# A helical minibinder against a Shewanella anti-sigma factor antagonist

The starting design lays two helices across its target, an anti-sigma factor antagonist from Shewanella.

Starting binder: SPVDYLKFMMEQLAAQIAEEYKNGVIKSAEEAIEEFKTFGKDLIKAYNHKYGLSEEEIKEMEEIVEKIGEKLEKKLN

Target: MKFELKVAQHASVVTLPIRMFMAHTPTYRAALVDYIDRGHTRLVIDMQHLEYIDSSGLSVLISARNQALNYQGNIVLLSPTPAVRSLIELTRLHHIFEIFETEKLALEFLRHSSIVEESDFDKRVIADLAS

Computed backbone of the complex, before any changes:
């Protein structure tokens, strides 16, 4: 299973299919994690075509974000449909994910955040060692 | 609170899995429980990254996921 992938200068855009349900969640998770492991660590998840997603499908996005963060990258969401946006808000995932209505703004956000937002854990570890 | 958000989300996922298993959409209870546990671990990690959770909050979240998962497992078996 491969998602549509478009590479930009500082990020990549993954376009989600119309449906993401439990039956395909392991396959979709593996595909996104593989993209991230191969270097696409800053992703825009284009949701403009996604009409049907369940809680298991949402878990794919959380897993991908966690994996991207392991590489000091990030995942942002683009153009969720009204139904999908309502589910994201109901599950409170809009507190975790940045959501954009245009690809330009999503790419700008990822360009700005990828260099500046190093983990505070790394800074604390360095400080402890310097004592 | 992030603990309350996690609890709500995991309860919703458990309810969805139970319904989809009852309706035959989900065929493997074992795979569904594994996905539930993976989601719980990933969600705790995401909230920890976003909010900087204390060890106490993480332990509380882990206990919540375990309790809801055990209840779900009984429903599927």
């Amino acid at each position: 299973m491969k998602f549509e992938l478009k590479v930009a200068q500082h990020a990549s855009v993954v376009t989600l299919p119309i449906r993401m349900f439990m039956a395909h969640t392991p396959t979709y998770r593996a595909a996104l994690v593989d993209y991230i492991d191969r270097g696409h660590t800053r992703l825009v998840i284009d949701m403009q075509h996604l009409e049907y997603i369940d809680s298991s499908g949402l878990s794919v996005l959380i897993s991908a974000r966690n994996q991207a963060l392991n590489y000091q990258g990030n995942i942002v969401l683009l153009s969720p449909t009204p139904a999908v946006r309502s589910l994201i808000e109901l599950t409170r995932l809009h507190h975790i994910f940045e959501i954009f209505e245009t690809e330009k703004l999503a790419l700008e956000f990822l360009r700005h955040s990828s260099i500046v937002e190093e983990s505070d854990f790394d800074k604390r570890v360095i400080a402890d060692l310097a004592s | 609170s992030p603990v309350d958000y996690l609890k709500f989300m995991m309860e919703q996922l458990a309810a969805q899995i139970a319904e989809e298993y009852k309706n035959g959409v989900i065929k493997s209870a074992e795979e569904a429980i594994e996905e539930f546990k993976t989601f719980g671990k990933d969600l705790i990690k995401a909230y920890n990254h976003k909010y900087g959770l204390s060890e106490e909050e993480i332990k509380e979240m882990e206990e919540i996921v375990e309790k809801i998962g055990e209840k779900l497992e009984k429903k599927l078996n």

On binder helix 1, Phe8 and Met9 meet the target's Leu90, Thr91 and Leu93, while Gln16 hydrogen-bonds to target Ser55. Helix 2 runs from Glu35, paired with target Arg29, through Phe39 and Asp42, against target Ile62 and Ser63, to Ala46 and Tyr47, against target Ile96.

All structures and outcomes here are computed, not measured. Each trial modifies the incumbent, the best design so far, and is compared with it. Residues belong to the binder unless marked as the target's.

## The two contact helices

Trial 1. What does Asp42Leu do in the middle of helix 2?

Prediction: Predicted binding is greatly reduced. Asp42 hydrogen-bonds to target Ser63 and, through its backbone, to target Asn66. Leucine's side chain cannot hydrogen-bond, and the variant has no reliable placement, suggesting that the Ser63 bond helps seat the helix.

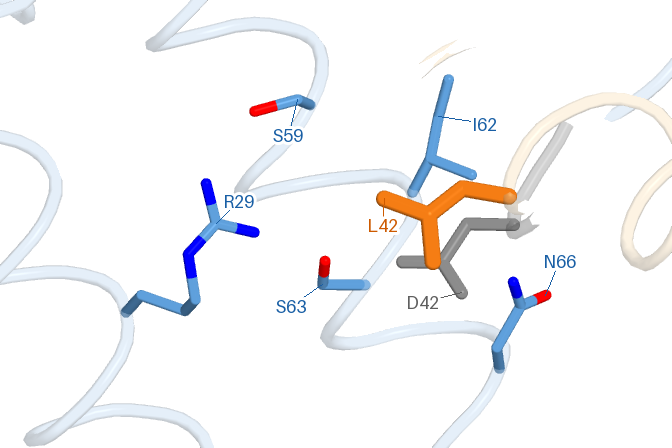
Asp42Leu near target Ser63 and Asn66, with the old side chain gray, the new one orange and target residues blue. In every panel, a dashed line is a polar contact in that particular model; only those that persist from model to model count as bonds in the text.

Trial 2. How does Leu13His with Ala46Phe fare?

Prediction: The pair is expected to hurt badly. Leu13 rests against target Ser55 and Ala46 against target Ile96, but the variant's position is uncertain. Added polarity at 13 or bulk at 46 could be responsible.

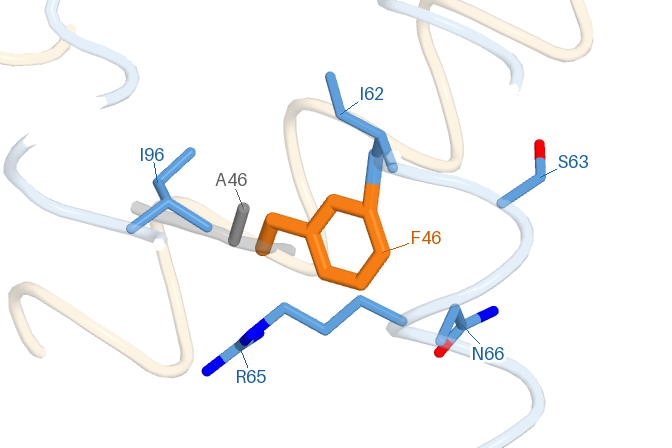
Ala46Phe near target Ile62, Asn66 and Ile96.

Trial 3. What follows from Met9Phe and Glu35Tyr?

Prediction: Predicted binding is essentially unchanged. Phe9 keeps methionine's contacts with target Thr91 and Leu93 and also reaches target Ser55 and Leu58. Tyr35 loses glutamate's salt bridge to target Arg29 and finds no lasting partner. Gain and loss may cancel.

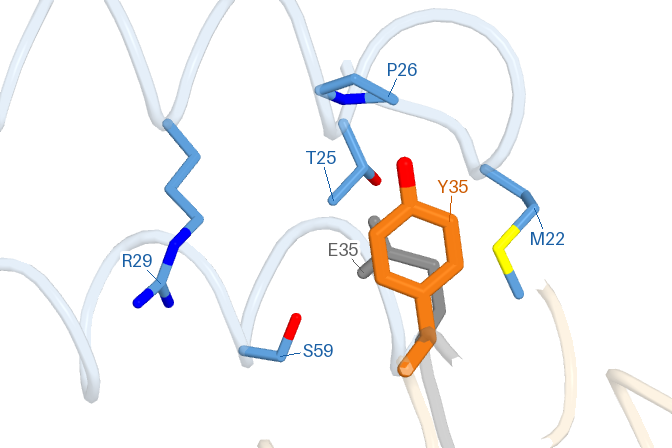
Glu35Tyr near target Met22 and Arg29.

Trial 4. What about Met9Tyr with Lys50Tyr?

Prediction: This is inferior by the score, with no dependable docking. Lys50 only grazes target His95, whereas Met9 lies against target Thr91 and Leu93. Tyrosine's hydroxyl might suit that spot poorly, though either substitution could be the cause.

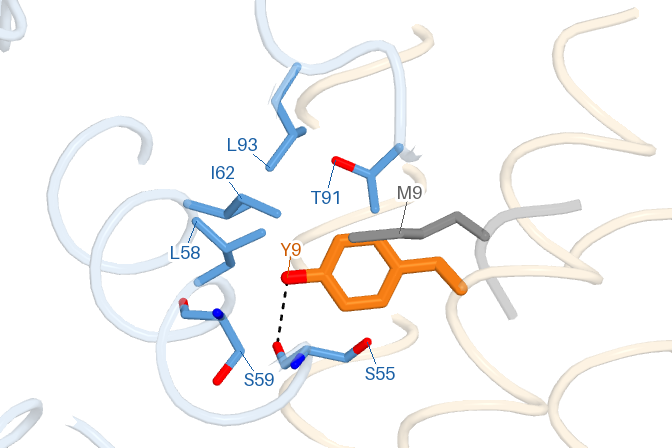
Met9Tyr near target Leu58, Thr91 and Leu93.

Trial 5. How does helix 2 respond to Thr38Ser and Ala46Val?

Prediction: Predicted binding is reduced, and the arrangement becomes uncertain. Thr38 hardly reaches target Arg29, while Ala46 sits against target Ile96. Both enlargements of Ala46 accompany losses, hinting at tight space, but neither is tested alone.

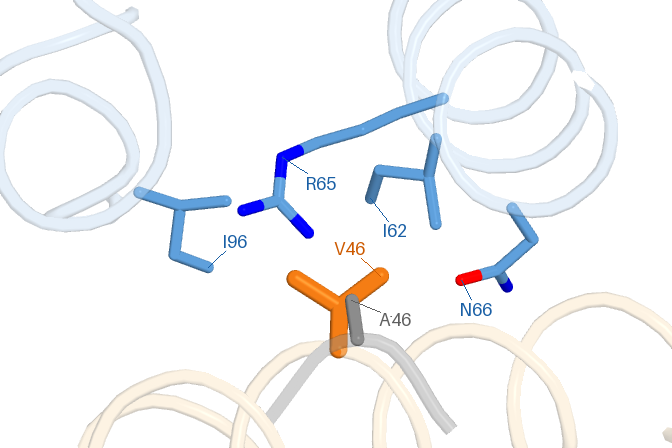
Ala46Val near target Ile62, Asn66 and Ile96.

## The acidic edge and helix 2

Trial 6. What comes of Glu20Asp and Glu35Gln?

Prediction: The score is about level. Asp20, like glutamate, leaves a negative charge near target Asp54. Gln35 keeps contact with target Met22 but gives up the salt bridge to target Arg29, which again appears dispensable.

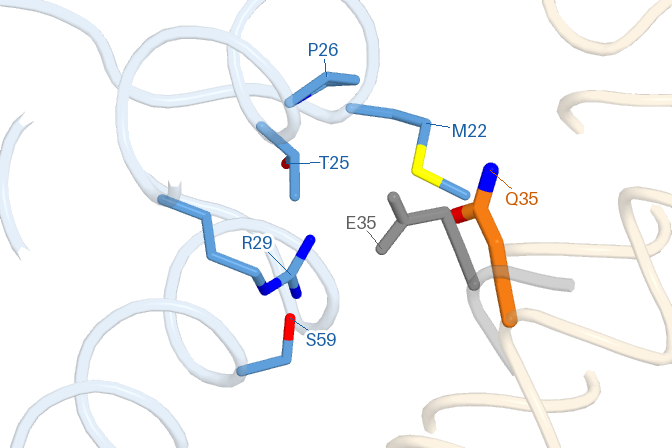
Glu35Gln near target Met22 and Arg29.

Trial 7. What happens with Asp42Met and His49Glu?

Prediction: The variant is far inferior by the score and cannot be placed with confidence. Methionine cannot replace aspartate's hydrogen bond to target Ser63. Also removed is His49, which bonds to target Arg65 and touches target Leu69, so the cost cannot be apportioned.

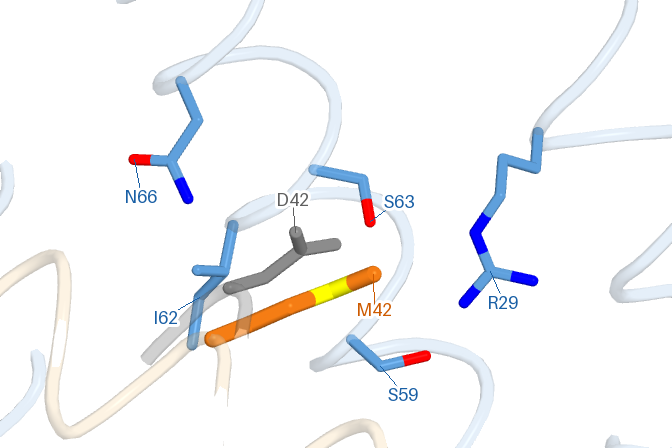
Asp42Met near target Ser63 and Asn66.

Trial 8. How do Leu43Ile and Lys45Thr affect the design?

Prediction: Predicted binding is improved, and this becomes the incumbent. The old side chains only skim the target, whereas Ile43 meets target Ile62 and Thr45 meets target Asn66. The binder also shifts: Met9 leaves target Thr91 and Leu93 for Ile96, Leu13 moves from target Ser55 to Thr91, and Gln16 reaches target Leu87. The benefit may come from this reseating.

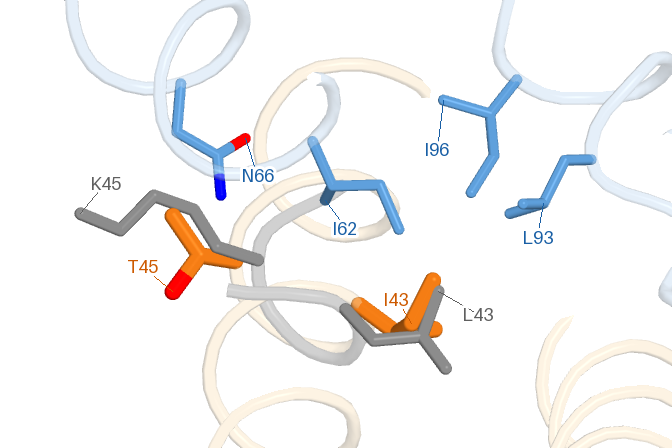
Leu43Ile and Lys45Thr near target Ile62, Asn66, Leu93 and Ile96.

## Helix 1 and the adjoining loop

Trial 9. What is the effect of Met9Ser with Val25Ile?

Prediction: The pair is expected to help and is carried forward. Ser9 trades methionine's contacts with target Arg92 and Ile96 for a hydrogen bond to the target's Thr91 backbone, and Gln12 settles against target Leu90 and Thr91. In the loop, Ile25 touches target Asp54 as valine does. A small hydroxyl may let helix 1 fit more closely, though Ser9 is not isolated.

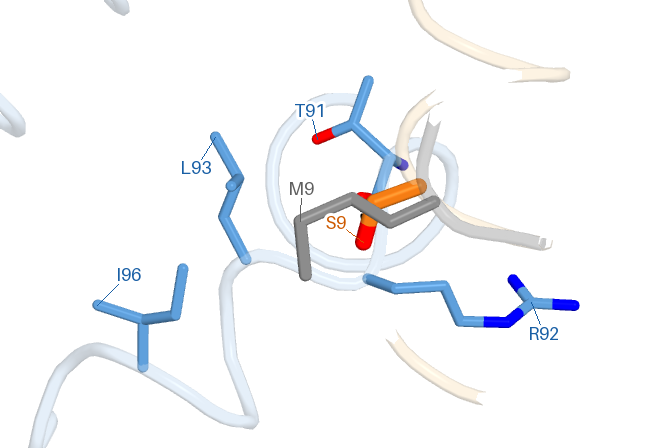
Met9Ser near target Thr91, Arg92 and Ile96.

Trial 10. Where do Glu20Asn and Tyr47Gln lead?

Prediction: Predicted binding falls sharply, leaving no trustworthy pose. In the incumbent, Glu20 now hydrogen-bonds to both the side chain and backbone of target Ser55, and Tyr47 covers target Ile96. Asparagine may be too short in this seating, and glutamine lacks tyrosine's broad ring.

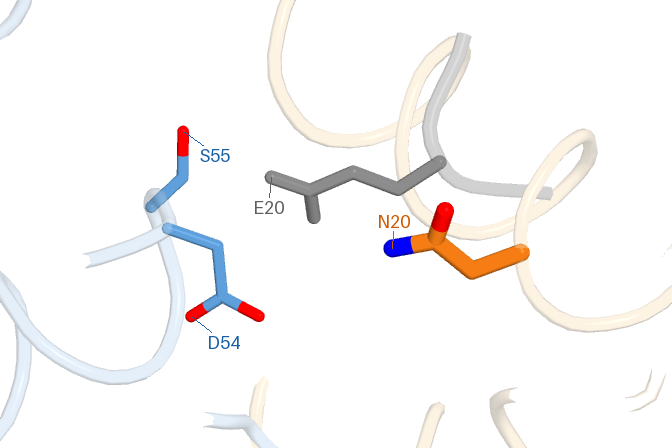
Glu20Asn near target Asp54 and Ser55.

Trial 11. What about Glu20Leu with Asp42Thr?

Prediction: These are expected to hurt greatly. Leu20 touches target Asp54 but forfeits both bonds to target Ser55. Thr42 retains the backbone bond to target Asn66 and lies against target Ile62 and Ser63, without bonding to the serine. Simple contact seems a poor replacement for these hydrogen bonds.

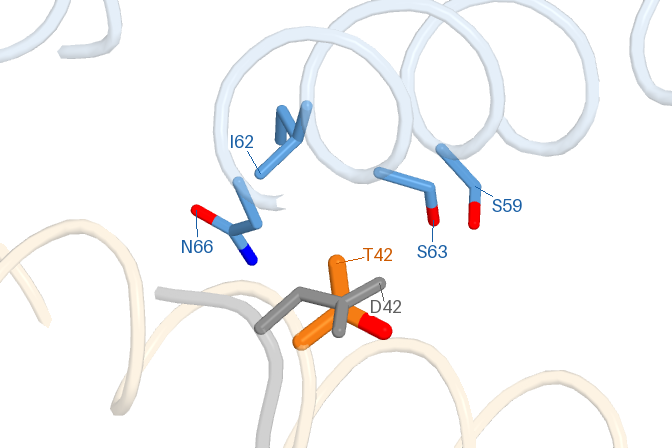
Asp42Thr near target Ile62, Ser63 and Asn66.

## Helix 3 and the polar contacts

Trial 12. What does Met61Ala do in helix 3?

Prediction: It is superior by the score and becomes the incumbent. Neither side chain holds contact with the target, and Lys50 loses a hydrogen bond to the target's His95 backbone. The contacts do not explain the gain.

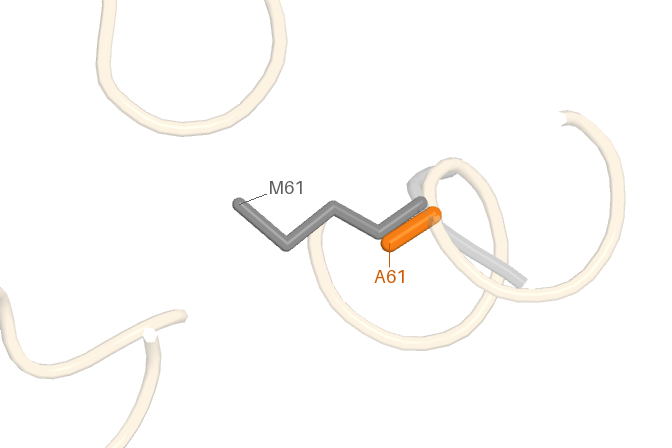
Met61Ala, with no target residue close enough to draw.

Trial 13. How does Ser9Asp with Asp42Lys fare?

Prediction: Predicted binding is much reduced, with no credible placement. Aspartate normally cannot donate a hydrogen bond, as Ser9 probably does to the target's Thr91 backbone. Lysine puts a long, positive side chain where Asp42 bonds to target Ser63. Either could disrupt the fit.

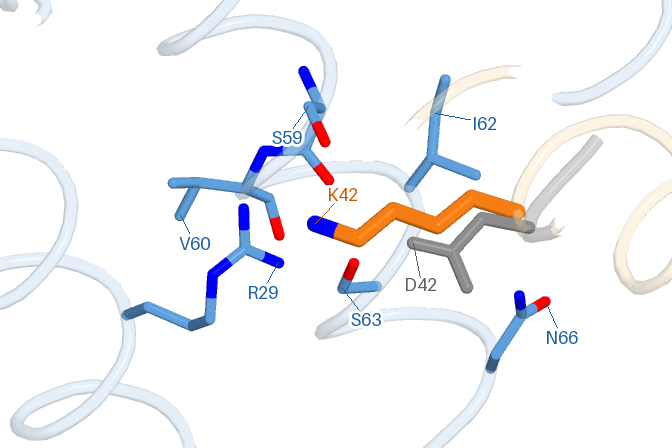
Asp42Lys, laid onto the incumbent's pose, near target Ser63 and Asn66.

Trial 14. What results from Leu13Met and Glu20Gln?

Prediction: The pair is inferior by the score. Met13 leaves leucine's partner, target Thr91, for target Ser55 and Leu58, which Phe39 stops touching. Gln20 hydrogen-bonds to target Asp54 and Ser55 but loses the bond to the serine's backbone, whose NH would suit a carboxylate. Displaced packing or that lost bond could account for the decline.

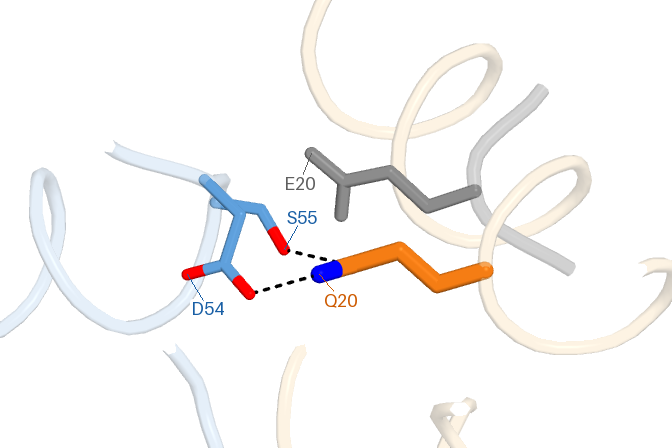
Glu20Gln near target Asp54 and Ser55.

## The hydrophobic patch and its rim

Trial 15. What do Phe8Ala and Ile43Phe bring?

Prediction: They are expected to hurt. Ala8 touches target Arg92, which Phe8 only brushes, and Phe43 extends beyond target Ile62 to Leu93 and Ile96. Gln12, however, loses target Thr91. The larger ring may nudge helix 1 aside, but the contacts give no clear explanation.

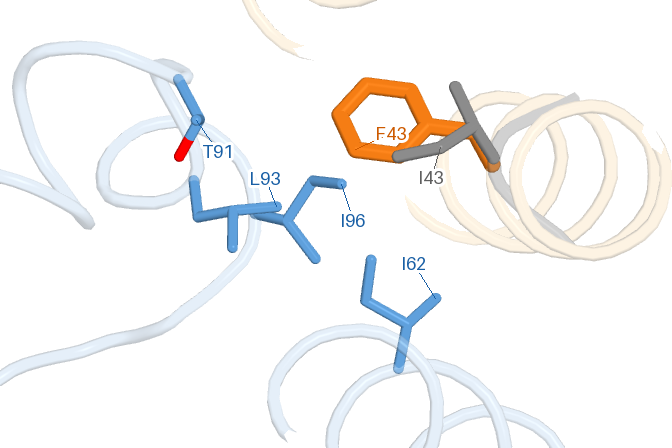
Ile43Phe near target Ile62, Leu93 and Ile96.

Trial 16. How about Phe39Trp with Tyr51Phe?

Prediction: Predicted binding is about the same, so the incumbent stays. Trp39 keeps target Leu58, Ser59 and Ile62, adding target Leu93 and a hydrogen bond to the target's Ser55 backbone. Lacking a hydroxyl, Phe51 loses tyrosine's bond to the target's His95 backbone. The effects may offset each other.

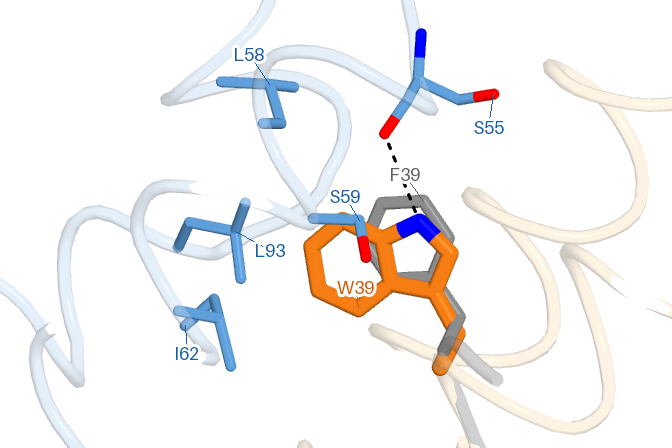
Phe39Trp near target Ser55, Leu58, Ile62 and Leu93.

Trial 17. What happens with Glu35His and Ile43Leu?

Prediction: Predicted binding is improved, and both are kept. Glu35 touches target Met22 and bonds to the target's Ser56 backbone; His35 instead lies against target Ser55 and Ser56, hydrogen-bonding to Ser55. The restored Leu43 only grazes target Ile62, so histidine is the likelier contributor, though it is not tested alone.

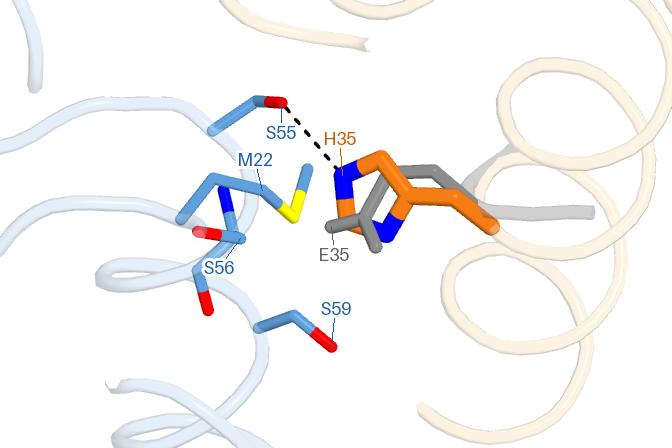
Glu35His near target Met22, Ser55 and Ser56.

## The whole interface

The design from trial 17 is the best overall, far superior to the start by the score and with a confidently predicted interface. It carries Met9Ser, Val25Ile, Glu35His, Lys45Thr and Met61Ala.

Final binder: SPVDYLKFSMEQLAAQIAEEYKNGIIKSAEEAIEHFKTFGKDLITAYNHKYGLSEEEIKEAEEIVEKIGEKLEKKLN

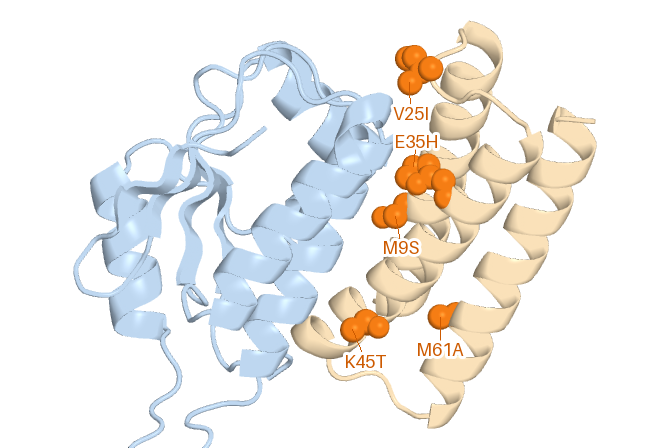
The final complex, with the target pale blue, the binder pale orange and side chains differing from the start as orange spheres.

The predictions favor a hydrophobic center held between specific hydrogen bonds. Asp42, bonded to target Ser63, has the strongest support: every variant replacing it fares far worse, including one with no other change. In the final seating, Glu20 and His35 bond to target Ser55, and Ser9 to the target's Thr91 backbone. Between these, the favored design has an aromatic residue at 39 against target Leu58 and Ile62, Leu13 against target Thr91, Thr45 against target Asn66, and small Ala46 with aromatic Tyr47 against target Ile96.

The predictions argue against replacing Asp42 and, less firmly because the substitutions are paired, against uncharged residues at 20, aspartate at 9, a ring at 43 or added bulk at 46. A salt bridge to target Arg29 appears unnecessary, and extra contact alone does not ensure better predicted binding.